An arginine on one of the helices of the YkgJ family cysteine cluster protein from Sphingomonas rhizophila gave the binding site its most distinctive feature, a positive charge beside a largely nonpolar surface. A 68-residue minibinder was modelled against this site. All structures and changes in binding described here were computed from predicted interfaces, and none was measured.

Target sequence: MARDGSDLCLNCGLCCRGVLHGHGVVRDDEVGRLRERGLDVFESNGRVSFGLPCPRLGADLACEVYADRPDACARYRCGMLDEYLDGVIDLEQSAARLAEVERLLANVRAVTDSAMTIAGVRQRWRRGLADYLSGDPATAAEEQAAFLHITALCRYLDRYILSPLEQSIMRDLDHSLEPTPDPS

Starting binder sequence: MSLEELMEKYDIEAVAYNPKTKRLVILFFDEGNQPKLLSADEKLTEEEGKDEEKAAEVVKKAMEKYLQ

Predicted starting complex, target first:
Amino acid sequence: MARDGSDLCLNCGLCCRGVLHGHGVVRDDEVGRLRERGLDVFESNGRVSFGLPCPRLGADLACEVYADRPDACARYRCGMLDEYLDGVIDLEQSAARLAEVERLLANVRAVTDSAMTIAGVRQRWRRGLADYLSGDPATAAEEQAAFLHITALCRYLDRYILSPLEQSIMRDLDHSLEPTPDPS
Amino acid sequence: MSLEELMEKYDIEAVAYNPKTKRLVILFFDEGNQPKLLSADEKLTEEEGKDEEKAAEVVKKAMEKYLQ
Repeated sequence: MARDGSDLCLNCGLCCRGVLHGHGVVRDDEVGRLRERGLDVFESNGRVSFGLPCPRLGADLACEVYADRPDACARYRCGMLDEYLDGVIDLEQSAARLAEVERLLANVRAVTDSAMTIAGVRQRWRRGLADYLSGDPATAAEEQAAFLHITALCRYLDRYILSPLEQSIMRDLDHSLEPTPDPS
Repeated sequence: MSLEELMEKYDIEAVAYNPKTKRLVILFFDEGNQPKLLSADEKLTEEEGKDEEKAAEVVKKAMEKYLQ
């Protein structure tokens, strides 16, 4: 019959684990409630946010406060959730995507500082892609392997997990080859 | 063929000029969907490496050679 997002999201956990995003926005009228529910609410640059990985994600990948989750979580729909709700994929196909994400995450975790969130690793990769590609080629093989693992994870998330808008952002060309006006 | 068209054709994620090697570096995904780095053979000046038409020429040659 009609599909419910909880069918997928209560078995997913990617957002809650900080894989897709490093934080969510908190409205001023939510601050007290979210702190009472045990979320990591903080203020930075005049904005109130909650931190990810979320401490309320259960070991079974179900949100322990799902019915009372932040408005940002309630309104957010990743591309995979949209495809599920639209009937493009079923729960078995969504589970297969999650299994591939876990494999890619394991590769990234093996080569990155455990203190860094996956969303943070991905953001730094995006911001530093051109600098990395134009950097010192004597870069140790370990650094190249880490770079390629992160690239594979980012590509997979863009293609199979993130929304079309988020996908288009990830496909923007980041290189030093922009056309320039005549330099003379 | 424009650099944008080449990037779509060859599943290229990024192209950058490396000033230390003076070569273009191409980050792309192969047929097995695995990311690869390819340093093009042609050495370019910094101006040439930032010229999109020249970059398209070099990228096309590098990808054709790689796939042979």

In the starting model, that arginine, Arg155, formed a salt bridge with the binder's Asp11 and a hydrogen bond with its Asn33. The binder's second and third strands laid Leu27, Phe29, Pro35 and Leu37 against the target helix running from Gln144 to Arg155. Its first strand and the following loop met the target from Leu129 to Pro137. Each mutant was made from, and compared with, the best design so far, termed the template. Below, residues numbered under 69 belong to the binder and the rest to the target.

Under N33D, the predicted affinity of the binder moved upward. On the third strand, the hydrogen bond from Asn33 to Arg155 became a salt bridge from Asp33. Aspartate is nearly the same shape as asparagine, so the gain probably came from placing a negative charge against the arginine. This mutant became the template.

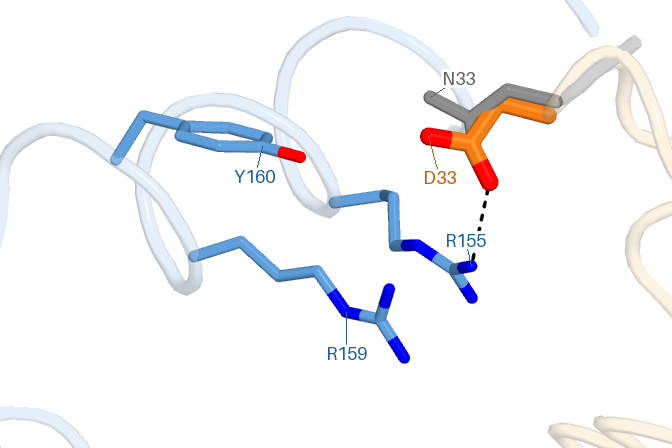
N33D near target Arg155, Arg159 and Tyr160, with the old side chain in gray, the new one in orange and target residues in blue. These views use one predicted model apiece and draw its polar contacts as dashes; the text follows the consensus of the predictions, so the two can differ.

Set against the template, N18L+D33E was predicted to bind far more weakly. Asn18, on the first strand, had rested against Ser134 and hydrogen-bonded to the backbone of Gly135, a bond that a leucine side chain cannot make. Glutamate kept the charge at position 33 but lengthened its reach. The mutant could not be placed reliably on the target, and either substitution might have been responsible.

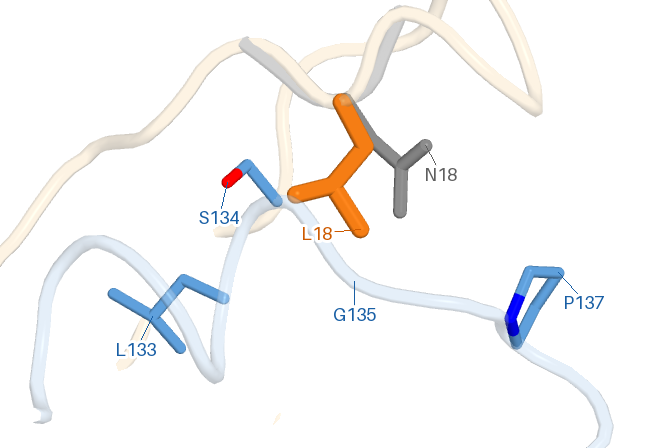
N18L, overlaid on the template's pose, with target Leu133, Ser134, Gly135 and Pro137.

With the template as the baseline, E13I+A16Q+S39Y raised the computed affinity. On the first strand, Gln16 kept the contact that alanine had made with Leu133 and added a hydrogen bond to Ser134. On the third, Tyr39 reached Pro137, where serine had found no steady partner; aromatic rings often sit well against proline. Ile13 only grazed Thr151 and Arg155, while Glu13 had made no lasting contact. Elsewhere, Lys20 gained Gly135 and Phe29 gained Ala152, whereas Pro35 lost Thr151 and Leu37 lost Leu148. The benefit could not be assigned to one substitution, and all three were carried forward.

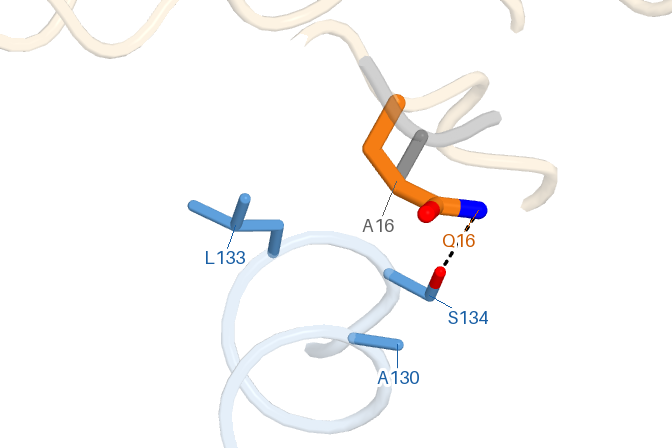
A16Q with target Ala130, Leu133 and Ser134.

Under K20R, the modelled affinity stayed about where it was. In the loop after the first strand, arginine lay against Gly135 and Asp136 just as lysine had, consistent with either long, positive side chain suiting this spot. A backbone hydrogen bond appeared between Tyr17 and Ser134 without evident benefit, and the template was kept.

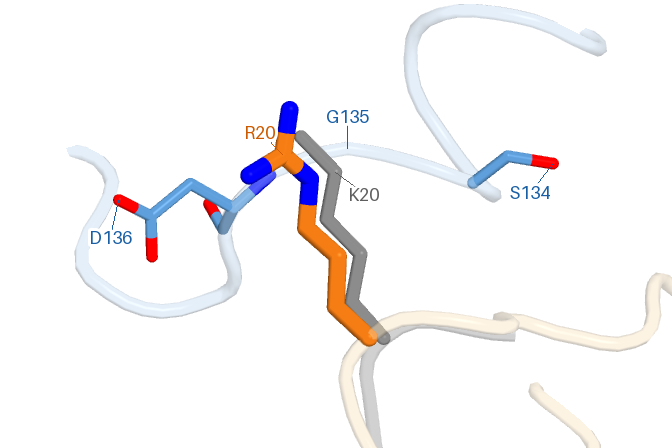
K20R with target Ser134, Gly135 and Asp136.

Compared with the template, F29H was far weaker in the prediction. Phe29, on the second strand, had covered Thr151, Ala152 and Arg155, and with histidine there no dependable binding mode emerged. As this substitution stood alone, it suggested that the patch needed a nonpolar ring, for which the smaller, more polar imidazole was a poor replacement.

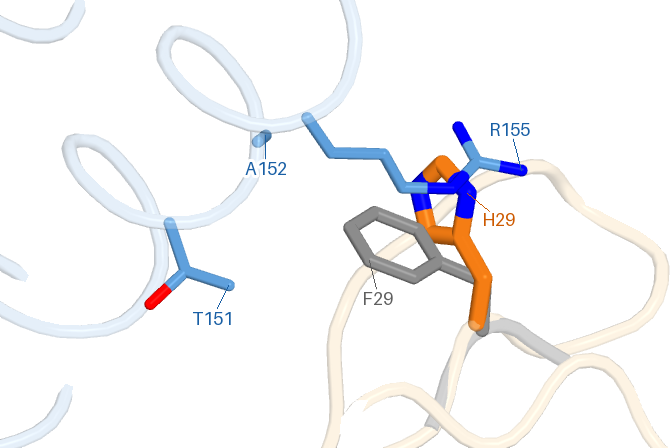
F29H, overlaid on the template's pose, with target Thr151, Ala152 and Arg155.

Relative to the same baseline, K20R+T21I increased the predicted affinity. Arg20 again met Gly135 and Asp136, and Ile21 took over the contact of Thr21 with Pro137, while Leu37 lost touch with Phe147. Since K20R alone had made little difference, the gain pointed to isoleucine, alone or together with the arginine. Exchanging a hydroxyl for hydrocarbon plausibly gave the proline ring a better neighbour. Both substitutions entered the template.

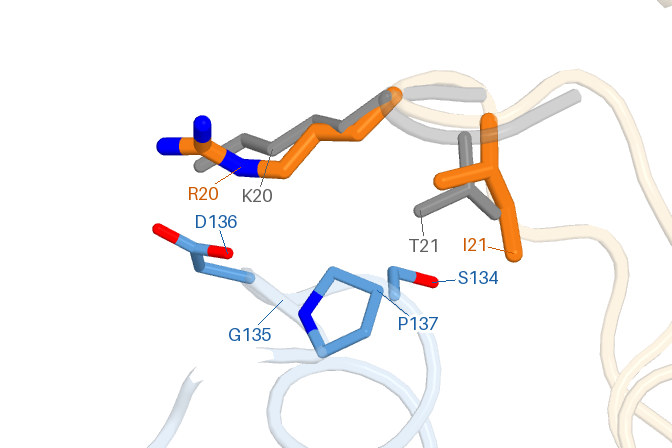
K20R+T21I with target Ser134, Gly135, Asp136 and Pro137.

Under A14G+P35A, the computed affinity fell steeply. Ala14, on the first strand, had brushed Leu129 and Leu133, whereas glycine made no steady contact. Ala35 still touched Leu148 as proline had, but the binder shifted on the target and Gln16 lost Ala130. Both substitutions give the backbone more freedom, so a loosened sheet may have mattered more than the few contacts lost.

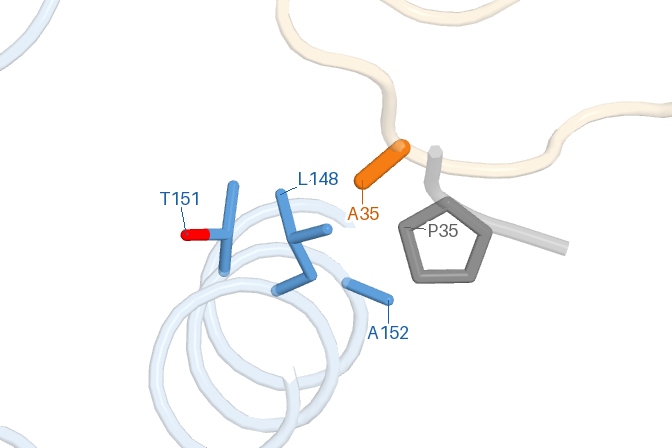
P35A with target Leu148, Thr151 and Ala152.

Against the template, V25A was predicted to be much weaker. Val25, on the second strand, had only skimmed Leu133, yet in the mutant both Ala25 and Leu37 lay against that residue. The contacts therefore did not explain the loss. Valine favors strands more than alanine does, and it may have been supporting the binder's own fold.

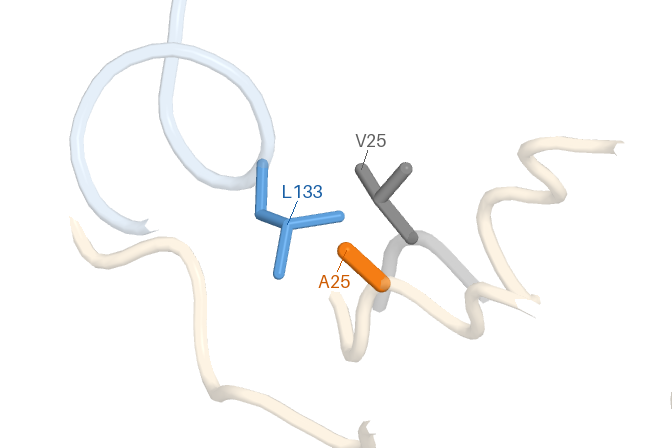
V25A with target Leu133.

Taking the template as the baseline, F29A+P35I+Y39F greatly lowered the modelled affinity. Alanine removed the ring that had covered Thr151, Ala152 and Arg155, isoleucine put a branched side chain where proline had met Leu148, and phenylalanine dropped the hydroxyl of the tyrosine beside Pro137. No trustworthy complex was obtained. The earlier result with histidine made position 29 a likely cause, although the other substitutions could have contributed.

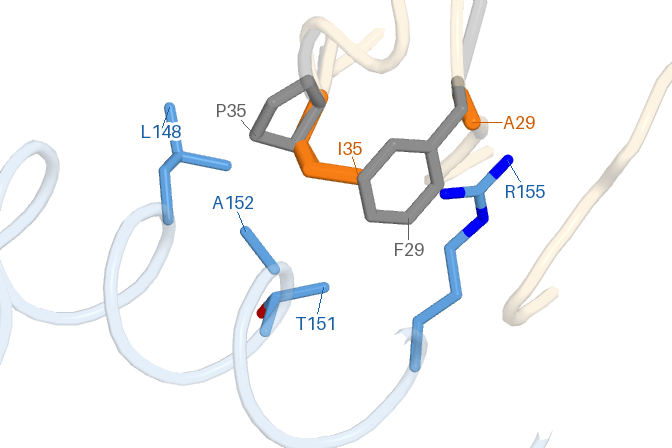
F29A+P35I, overlaid on the template's pose, with target Leu148, Thr151, Ala152 and Arg155.

Under I13V+Q16N, the predicted affinity moved downward. Both substitutions shortened first-strand side chains. Ile13 had lightly touched Trp125 and Arg155, and valine reached only Trp125. Asn16 kept the glutamine's contact with Leu133 and its hydrogen bond to Ser134, but met Ala130 through a hydrogen bond to the backbone in place of packing. The added bond thus brought no net advantage, perhaps because the shorter side chains buried less surface.

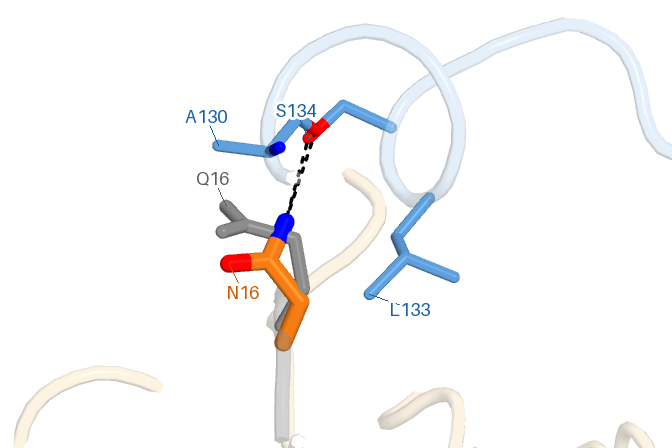
Q16N with target Ala130, Leu133 and Ser134.

Beside the template, F29W+L37F was computed to bind far more weakly. The substitutions enlarged the ring over Thr151, Ala152 and Arg155 and the third-strand side chain against Gln144, and the model found no convincing fit. Crowding against the target helix was a reasonable explanation, though it could have arisen at either position.

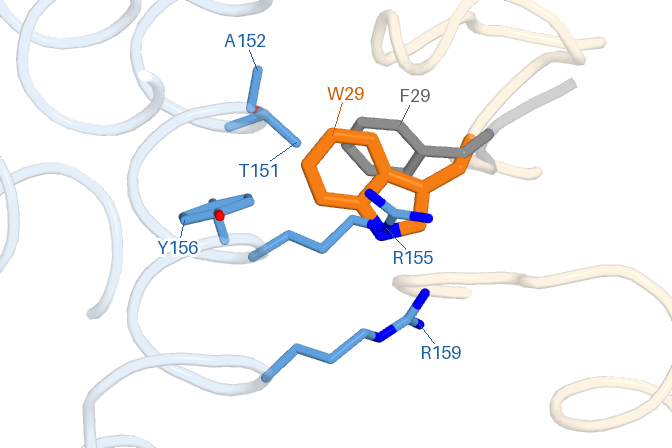
F29W, overlaid on the template's pose, with target Thr151, Ala152, Arg155, Tyr156 and Arg159.

With the template as the reference, F29D+D33Q sharply reduced the predicted affinity. The pair in effect moved a negative charge from position 33 to position 29, both of which had contacted Arg155, and left the binder without a reliable placement. Aspartate could not supply the nonpolar cover that Phe29 gave Thr151 and Ala152, and neutral glutamine could not form a salt bridge. Both losses probably counted.

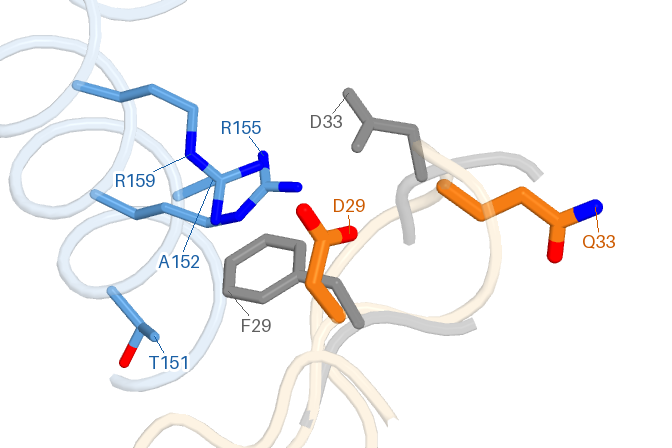
F29D+D33Q, overlaid on the template's pose, with target Thr151, Ala152, Arg155 and Arg159.

Under D11N+Q16L+D33N, the modelled affinity dropped a long way. In the template, the loop residue Asp11 paired with Arg155 and Arg159, and Asp33 with Arg155; the asparagines removed both charges. Leucine also gave up the side-chain amide through which Gln16 bonded to Ser134. No settled complex resulted. Asn33 had been tolerated in the starting design, so neutralizing Asp11 as well, or changing position 16, presumably added to the damage.

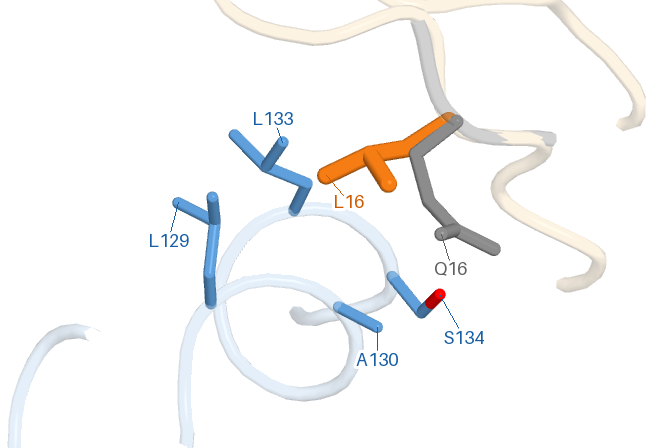
Q16L, overlaid on the template's pose, with target Leu129, Ala130, Leu133 and Ser134.

Y17W and the template were roughly equivalent in predicted affinity. Tyr17, on the first strand, had bonded to Ser134 through its backbone, and Trp17 made only slight contact with that residue. The side chain appeared to contribute little to the interface, which would explain why a larger ring was accepted. The template remained unchanged.

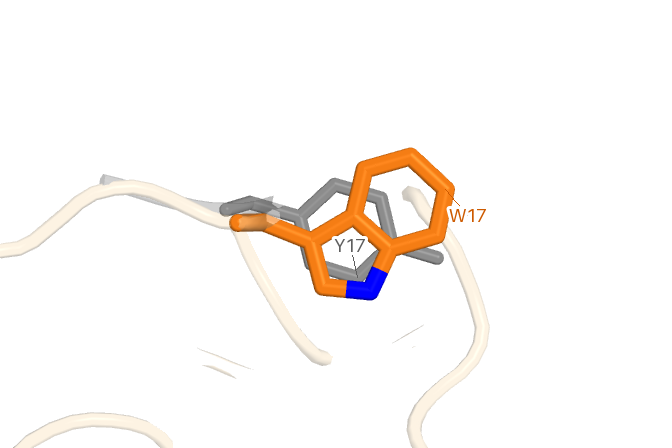
Y17W, with no target residue near enough to be drawn.

From the template's baseline, L27A+F29H+L37F lowered the computed affinity severely. Alanine cut back the second-strand leucine that had rested on Phe147 and Thr151, histidine replaced the ring over Thr151, Ala152 and Arg155, and phenylalanine added bulk beside Gln144. The binder's position could not be established. F29H had caused a large loss by itself, so this mutant said little about positions 27 and 37.

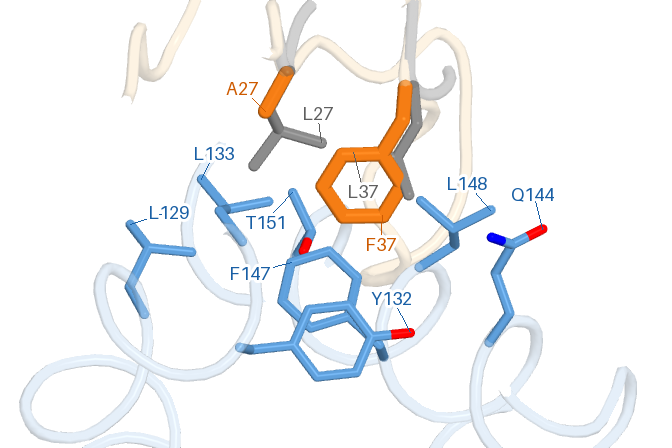
L27A+L37F, overlaid on the template's pose, with target residues including Leu133, Gln144, Phe147, Leu148 and Thr151.

The best design overall was the template obtained with K20R+T21I, which carried E13I+A16Q+K20R+T21I+N33D+S39Y relative to the start. Its interface was modelled with confidence, and it was predicted to bind far better than the starting binder.

Final binder sequence: MSLEELMEKYDIIAVQYNPRIKRLVILFFDEGDQPKLLYADEKLTEEEGKDEEKAAEVVKKAMEKYLQ

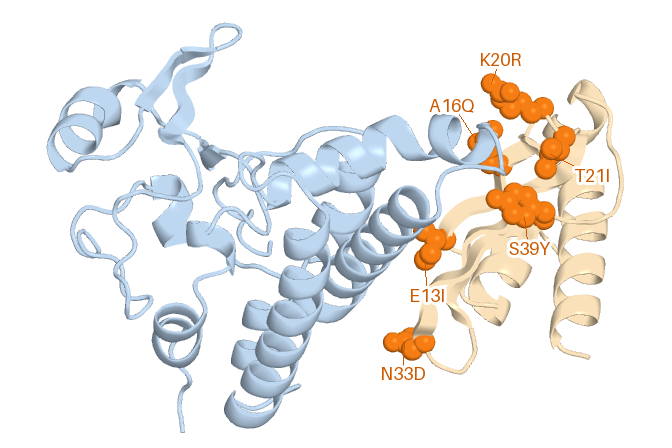
The final complex, with the target in pale blue, the binder in pale orange and the side chains that differ from the start as orange spheres.

Taken together, the predictions favored negative charge facing the target's arginines, with Asp11 against Arg155 and Arg159 and Asp33 against Arg155. They favored phenylalanine at position 29 over Thr151 and Ala152, flanked by the nonpolar Leu27, Pro35 and Leu37, although these flanking residues were never varied alone. Along Ala130 to Gly135, the preferred designs offered hydrogen-bonding amides at Gln16 and Asn18, and around Pro137 they offered the hydrocarbon of Ile21 and the ring of Tyr39. Position 17 accepted tyrosine or tryptophan, and position 20 lysine or arginine. The predictions argued against replacing Phe29 and against trimming Val25, despite its slight contact with the target. With less certainty, because the substitutions came in groups, they also disfavored neutralizing the aspartates, shortening Ile13 and Gln16, placing leucine at position 16 or 18, and loosening the backbone at Ala14 and Pro35.